# Side-chain requirements of a nanobody interface with a SpoVT-AbrB domain protein

The target is a SpoVT-AbrB domain-containing protein from Bacillaceae.

Target sequence: MWEKYKCKDFSKTGNVTLPNQWRKQFGLVPGRQAEICYDEEAIVIKKPEQNSTNNKRYISEKGAIHIPKEIRDISGIQPHQEFCLFVDEQDKCFILKVV

Starting nanobody, numbered sequentially rather than by an antibody scheme: QVQLVESGGGLVQAGGSLRLSCAASGLTVSRSVIGWFRQAPGKEREFVAAINRYGFPKYADSVKGRFTISRDNSKNTQYLQMNSLKPEDTAVYYCAARTRRGANLETGYDYWGQGTQVTVSS

Modelled complex:
């Protein structure tokens, strides 16, 4: 079950800062890779699955991750467009939804 | 072995409300996408609403603000609450399921109920 964390405008650089509170719990700390996919009209960010071919990006020192262009194109998310970040502790993932 | 059974349809006056139920067996509603579709006489079947696997609903523009989709995992049932009904909402309503992942919520449904009639009189 997810919980809404925060809504904000999408950055020009395509980066999203992950909430610090859950990074260790989800295995999504700086220097590690996260898997990013577009699934059922939501952007999903989680620890990489073994043998996954989904897009993967390193998490920056500030806890930010770049949303791949392919995912931005499919989702239609644009710079300055409002999105909401949600946390699903049970499935250990972050979810982005355009508002 | 997957079965979807719609119920709750009927005749209602414009401005009224109905709640449709989609009882599922052979799949788990919390691990599947269950969508609602409708088909009026002489028209193509159209998407109404769905909840994705992550719990986020999507609605067709024509029903936004009037219809609310929800689910009860203990009963393995999904609901469509239809408020402020209009004559143009008259149709056979279907629930449908897919278990495979996909990017959008409007296609890829493999399992369909038999439908329940909703008639909104003016």
């Amino acid at each position: 079950m997810w919980e809404k964390y925060k809504c904000k405008d999408f950055s020009k650089t395509g980066n999203v800062t992950l909430p610090n509170q859950w990074r260790k719990q989800f295995g999504l700390v700086p220097g590690r890779q996260a898997e990013i996919c577009y699934d059922e009209e939501a952007i999903v960010i989680k620890k990489p699955e073994q043998n996954s071919t989904n897009n993967k990006r390193y998490i920056s020192e500030k806890g930010a991750i770049h949303i791949p262009k392919e995912i931005r194109d499919i989702s239609g998310i644009q710079p300055h467009q409002e999105f909401c970040l949600f946390v699903d502790e049970q499935d250990k993932c972050f979810i982005l939804k355009v508002v | 072995q997957v079965q979807l059974v719609e119920s709750g349809g009927g005749l209602v006056q414009a401005g009224g409300s109905l709640r449709l139920s989609c009882a599922a067996s052979g799949l788990t509603v919390s691990r599947s996408v269950i969508g609602w579709f409708r088909q009026a006489p002489g028209k193509e079947r159209e998407f109404v609403a769905a909840i994705n696997r992550y719990g986020f609903p999507k609605y067709a523009d024509s029903v936004k603000g009037r219809f609310t989709i929800s689910r009860d995992n203990s009963k393995n049932t999904q609901y469509l609450q239809m408020n402020s009904l209009k004559p143009e909402d008259t149709a056979v309503y279907y629930c449908a399921a897919r278990t495979r992942r996909g990017a959008n919520l409007e296609t890829g449904y493999d399992y369909w109920g038999q439908g329940t009639q909703v008639t909104v009189s003016s």

All structures and binding effects described here are predicted by computation, and none has been measured.

## The surroundings of target Glu40 and Trp2

Step 1 makes the substitution Arg98→Glu in the binder's CDR3, where the arginine only grazes target Glu40. On assessment, the variant is predicted to underperform the starting design by a wide margin. It cannot be placed reliably on the target and is set aside. The likely cause is electrostatic, since a carboxylate replaces a positive charge beside an acidic target residue.

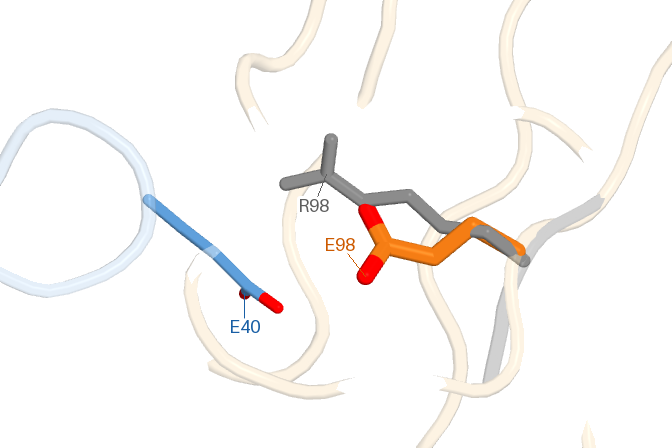
Arg98→Glu near target Glu40, with the variant laid onto the earlier pose, the old side chain gray, the new one orange and the target residue blue. The close-ups each come from a single predicted structure, whose polar contacts are dashed; the text goes by what most predictions agree on, which may be fewer bonds.

Step 2, Phe56→Leu, alters a CDR2 residue whose ring rests against target Trp2, Phe86, Ile95 and Lys97. With leucine, the binder's predicted hold on the target loosens, and phenylalanine stays. No dependable pose emerges, but leucine probably lacks the broad, flat surface needed to cover this largely hydrophobic patch.

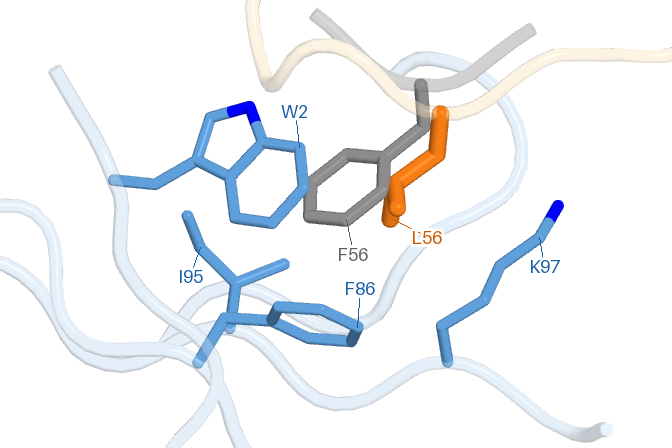
Phe56→Leu among target Trp2, Phe86, Ile95 and Lys97.

Step 3 introduces Val33→Leu in CDR1, where valine lies against target Glu40. The result: predicted binding improves over the starting design, and this variant becomes the working design. Leucine also contacts Glu40, while binder Leu105 loses a backbone hydrogen bond to target Glu41. The longer side chain may fit more snugly against the glutamate, although the contacts alone do not explain the gain.

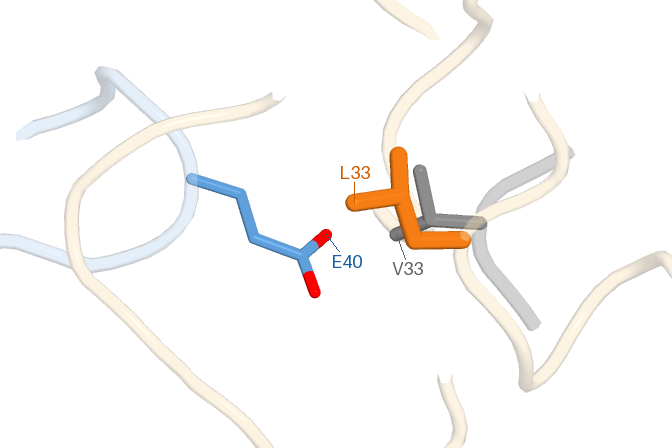
Val33→Leu beside target Glu40.

Step 4, Gly102→Arg, changes a CDR3 residue whose backbone forms hydrogen bonds with target Asp39 and the main chain of Glu40. What happens to predicted binding is that it stays about level, so glycine is kept. Arginine preserves the bond to Glu40 but loses that to Asp39. It forms no salt bridge, which may be why the added charge brings no benefit.

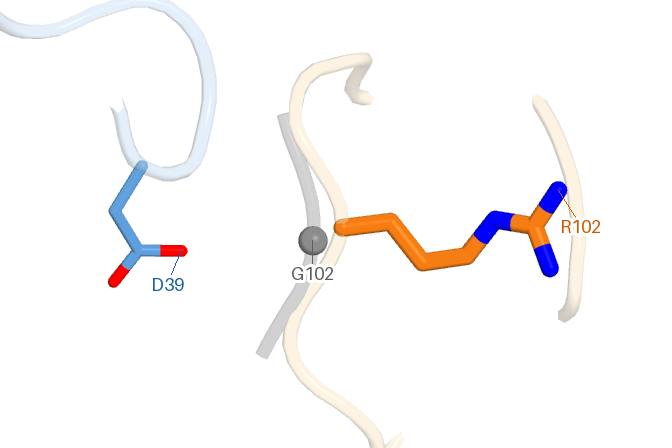
Gly102→Arg beside target Asp39.

Step 5 is Arg53→Gly in CDR2, where the arginine engages target Glu40 through packing, a salt bridge and a backbone hydrogen bond. The variant is predicted to fall far short of the working design and is discarded. Its position on the target is uncertain. Removing the side chain eliminates the charge pair and probably also makes the loop more flexible.

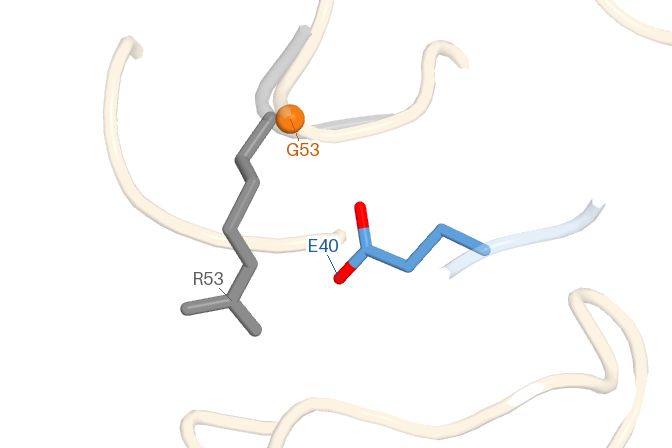
Arg53→Gly beside target Glu40.

Step 6 makes Ala103→Pro in CDR3. The alanine touches target Tyr38 and shares main-chain hydrogen bonds with Glu40 and Glu41. With proline, the modelled hold tightens, and the substitution is carried forward. Proline retains the Tyr38 contact and the Glu41 bond and also reaches target Ile74, although the Glu40 bond is absent from this model. The added nonpolar contact, perhaps helped by a stiffer loop, appears to outweigh that loss.

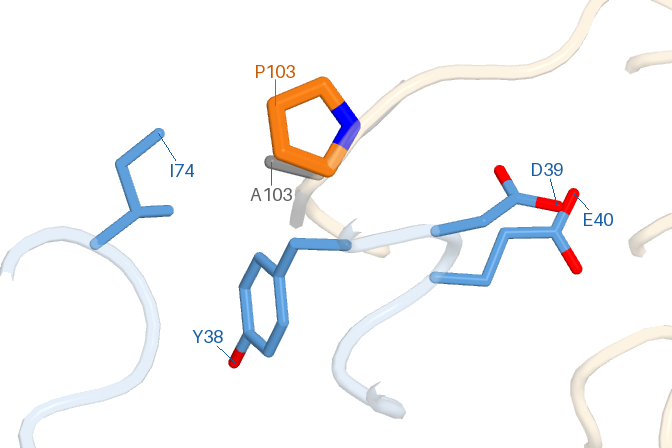
Ala103→Pro with target Tyr38, Asp39, Glu40 and Ile74.

## The CDR2 face

Step 7, Tyr54→Phe, removes a hydroxyl from the binder. The tyrosine hydrogen-bonds to target Asp39, lies against Asp39, Val44 and Ile95, and bonds to Trp2 through its backbone. The outcome: predicted binding deteriorates sharply, and tyrosine is retained. Phenylalanine keeps the Trp2 bond and contacts Ala42, Val44 and Ile95, but no longer engages Asp39. Elsewhere, binder Arg31 gains a salt bridge to target Asp91, and binder Phe56 meets target Ala42. These gains do not compensate, which suggests that the hydroxyl's bond to Asp39 is important.

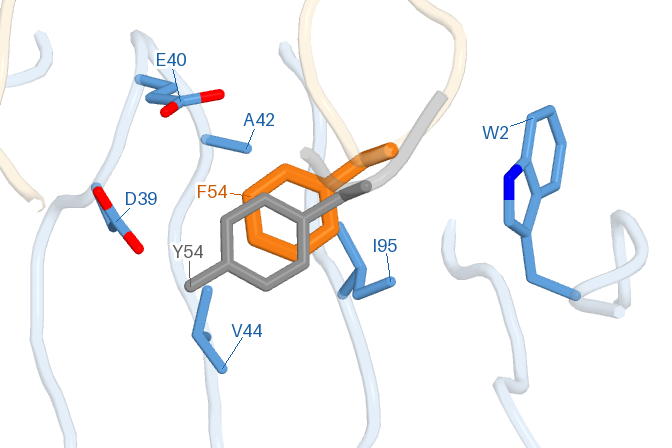
Tyr54→Phe with target Trp2, Asp39, Glu40, Ala42, Val44 and Ile95.

Step 8, Phe56→Tyr, adds a hydroxyl to the binder ring that sits on target Trp2, Phe86, Ile95 and Lys97. Computed binding goes down steeply, and the substitution is rejected. Tyrosine still touches Phe86 and Lys97 but loses Trp2 and Ile95, while the salt bridge between binder Arg31 and target Asp91 appears again. Accommodating a polar group plausibly displaces the ring from its hydrophobic seat.

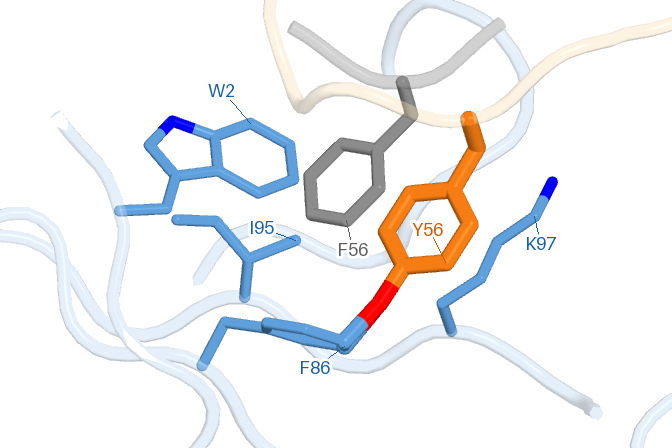
Phe56→Tyr among target Trp2, Phe86, Ile95 and Lys97.

Step 9 introduces Asn52→Lys, replacing a binder residue that rests on target Glu40 and hydrogen-bonds to its backbone. When assessed, the variant is predicted to perform far below the working design, and asparagine stays. No reliable complex is obtained. Although a positive charge might seem suited to this acidic loop, lysine is probably too long for a site so close to the target's main chain.

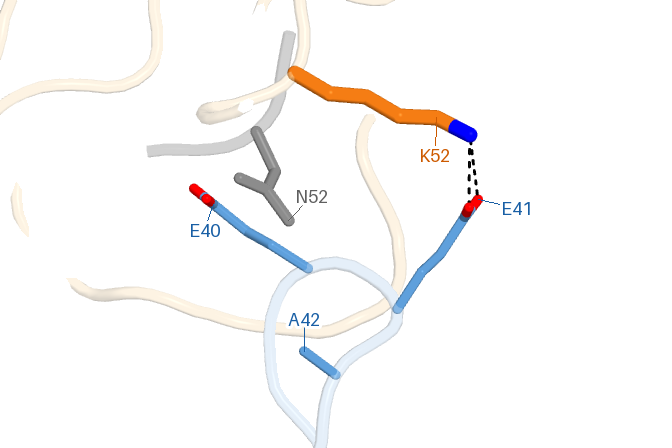
Asn52→Lys near target Glu40, Glu41 and Ala42.

Step 10, Tyr54→Asn, revisits the binder tyrosine that bonds to target Trp2 and Asp39 and covers Val44 and Ile95. With asparagine, the predicted hold loosens greatly, and the working design is left as it was. The variant has no well-defined pose. Asparagine can form hydrogen bonds, but it presumably has neither the reach to replace the hydroxyl nor the surface to replace the ring.

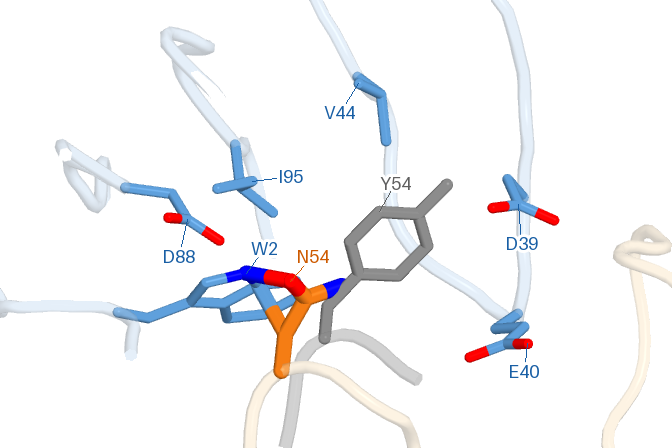
Tyr54→Asn with target Trp2, Asp39, Glu40, Val44, Asp88 and Ile95.

## The CDR3 and CDR1 flanks

Step 11 makes Pro103→His, where the binder's proline contacts target Tyr38 and Ile74 and bonds to the Glu41 backbone. The result: predicted binding holds roughly steady, and proline remains. Histidine keeps all these interactions and restores the main-chain bond to Glu40. That two such different rings perform alike suggests that reaching Ile74 matters more than any property unique to proline.

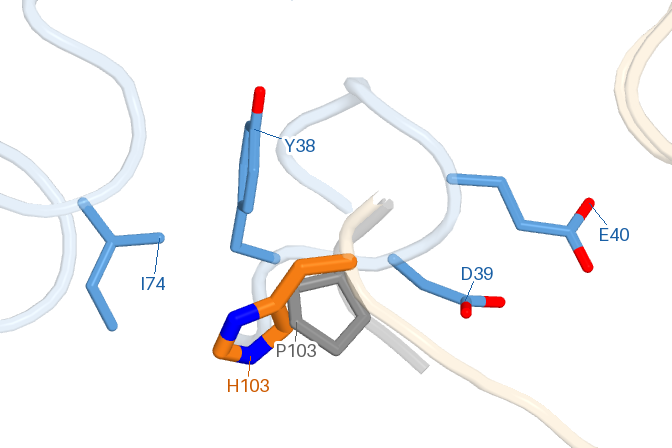
Pro103→His with target Tyr38, Asp39, Glu40 and Ile74.

Step 12, Leu105→Ile, reshapes a CDR3 side chain lying against target Glu40 and Glu41. What happens to predicted binding is that it goes up, and isoleucine joins the working design. It touches the same glutamates, so the contacts offer no clear explanation. Branching at the β-carbon may improve the fit or steady the loop.

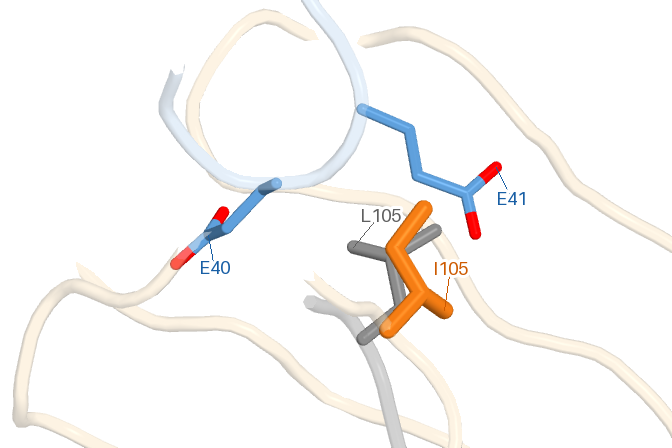
Leu105→Ile beside target Glu40 and Glu41.

Step 13, Pro103→Ala, restores the binder's original residue where proline meets target Tyr38, Ile74 and the Glu41 backbone. The variant is predicted to underperform the working design, so proline is kept. Alanine regains the main-chain bond to Glu40 but loses Ile74. Histidine made that same bond while keeping Ile74 and suffered no penalty, which strengthens the inference that the Ile74 contact is the useful feature.

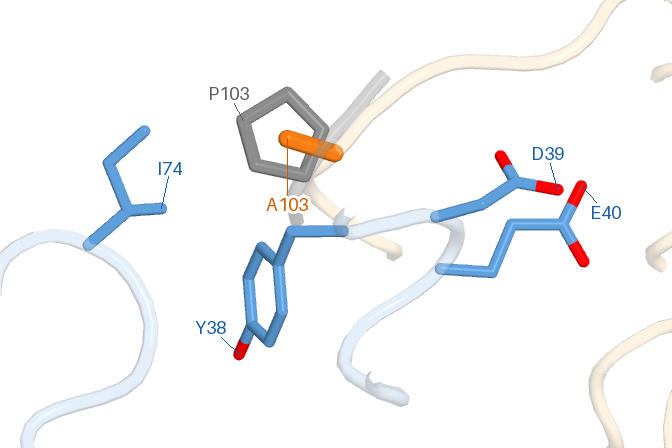
Pro103→Ala with target Tyr38, Asp39, Glu40 and Ile74.

Step 14 introduces Arg31→Lys in CDR1, at a residue with no persistent target contact in the working design. With lysine, the predicted hold is essentially unchanged, and arginine stays. Lysine likewise finds no stable partner, consistent with a conservative exchange at the margin of the interface.

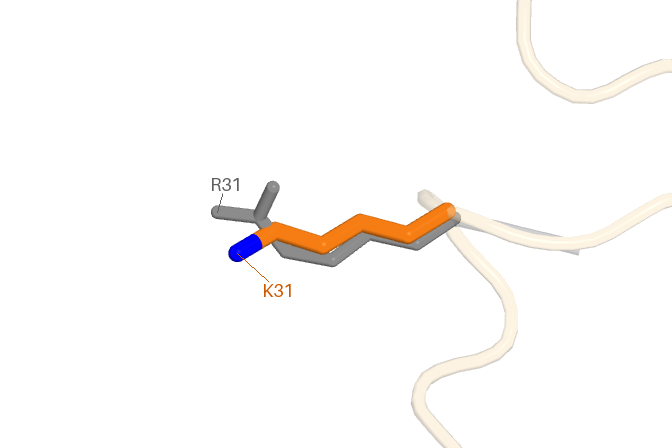
Arg31→Lys, with no target residue near enough to be drawn.

## Along target Asp39, Glu40 and Glu41

Step 15 applies Tyr54→Phe to the working design that now includes Ile105. Here the tyrosine bonds to target Asp39 and, through its backbone, to Trp2, and rests against Asp39 and Val44. The outcome: computed binding deteriorates severely, and tyrosine is again retained. Phenylalanine contacts Ala42, Val44 and Ile95 but makes neither hydrogen bond, and binder Phe56 parts from target Trp2. Loss of the Asp39 interaction is common to both tests of this substitution and is therefore the likeliest cause.

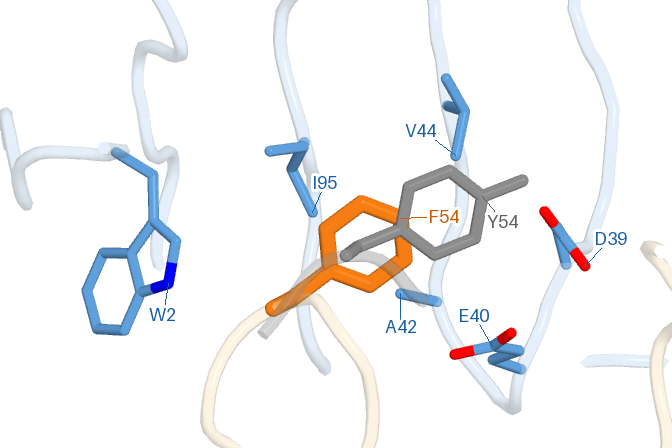
Tyr54→Phe among target Trp2, Asp39, Glu40, Ala42, Val44 and Ile95.

Step 16, Lys58→Tyr, replaces a CDR2 lysine that lies along target Glu41 and forms a salt bridge with it. Predicted binding drops a long way, and the substitution is not adopted. The variant cannot be positioned with confidence. A neutral ring cannot reproduce the charge pair, and its bulk may add to the penalty.

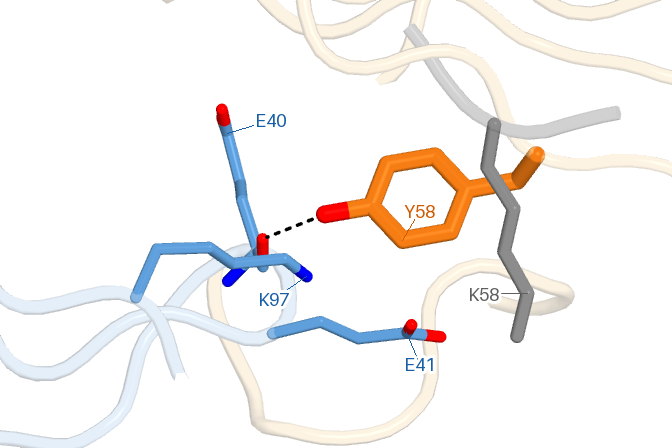
Lys58→Tyr near target Glu40, Glu41 and Lys97.

Step 17, Asn52→Ser, shortens the binder side chain that touches target Glu40 and bonds to its backbone. On assessment, the variant is predicted to perform much like the working design, which keeps asparagine. Serine still touches Glu40 without the hydrogen bond, and binder Tyr54 gains a contact with that glutamate. Taken with the lysine result, this suggests that compactness matters more here than the bond itself.

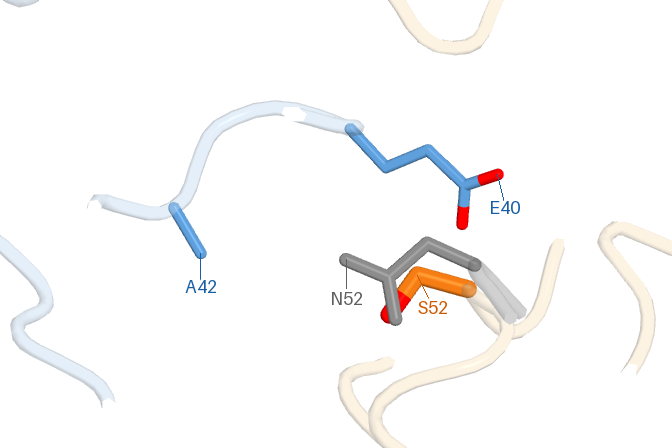
Asn52→Ser near target Glu40 and Ala42.

Step 18, Gly102→Ala, adds a methyl group where the binder backbone bonds to target Asp39 and Glu40. With alanine, the modelled hold is about the same, and glycine remains. Both bonds persist, and binder Pro103 gains a main-chain bond to Glu40 without evident benefit. Since arginine is also tolerated, this position seems to contribute mainly through its backbone.

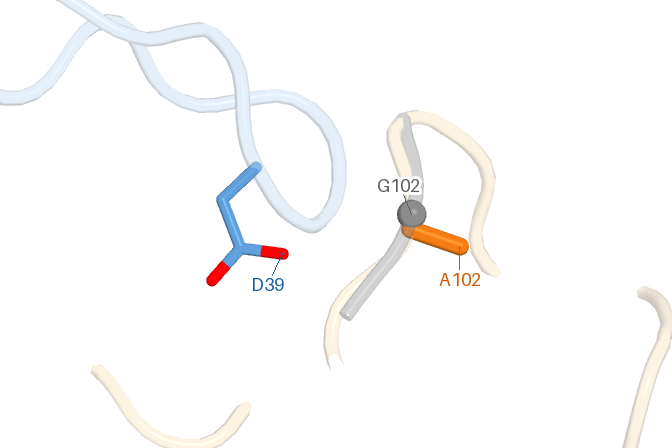
Gly102→Ala beside target Asp39.

## The interface as a whole

The best design carries Val33→Leu/Ala103→Pro/Leu105→Ile. It is predicted to bind far better than the starting nanobody, and its interface is modelled with confidence.

Final sequence: QVQLVESGGGLVQAGGSLRLSCAASGLTVSRSLIGWFRQAPGKEREFVAAINRYGFPKYADSVKGRFTISRDNSKNTQYLQMNSLKPEDTAVYYCAARTRRGPNIETGYDYWGQGTQVTVSS

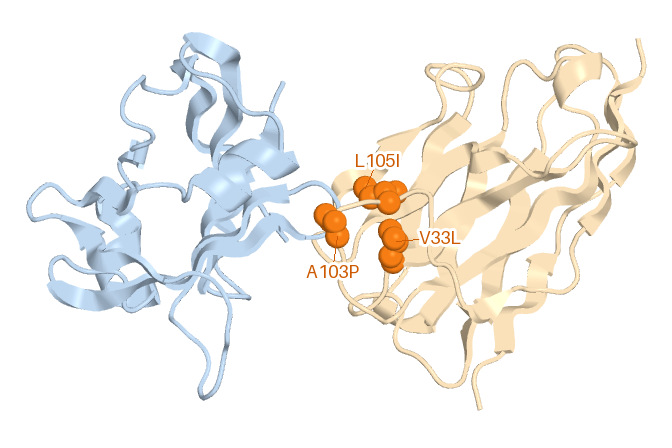
The final complex, with the target pale blue, the binder pale orange and the side chains that differ from the start as orange spheres.

The predictions favor a binder that meets the target's acidic stretch with well-placed positive charges. In the final model, binder Arg53 and Arg98 pair with target Glu40, and binder Lys58 with target Glu41. Binder Arg101 pairs with target Asp39 but also lies near the like charge of target Lys46, and its contribution is untested.

The binder's CDR2 aromatics have distinct preferences. Position 54 favors tyrosine, which combines a ring against target Val44 with a hydrogen bond to Asp39. Position 56 favors phenylalanine over both leucine and tyrosine on the target patch formed by Trp2, Phe86, Ile95 and Lys97.

The predicted gains come from modest changes of shape around these anchors: leucine at binder position 33, isoleucine at 105, and a residue at 103, such as proline or histidine, that reaches target Ile74. Position 52 is best kept small, while positions 31 and 102 tolerate the substitutions tried. The predictions argue against removing or reversing the charges facing Glu40 and Glu41, placing a long side chain at 52, altering either aromatic, or assuming that extra positive charge will help simply because the site is acidic.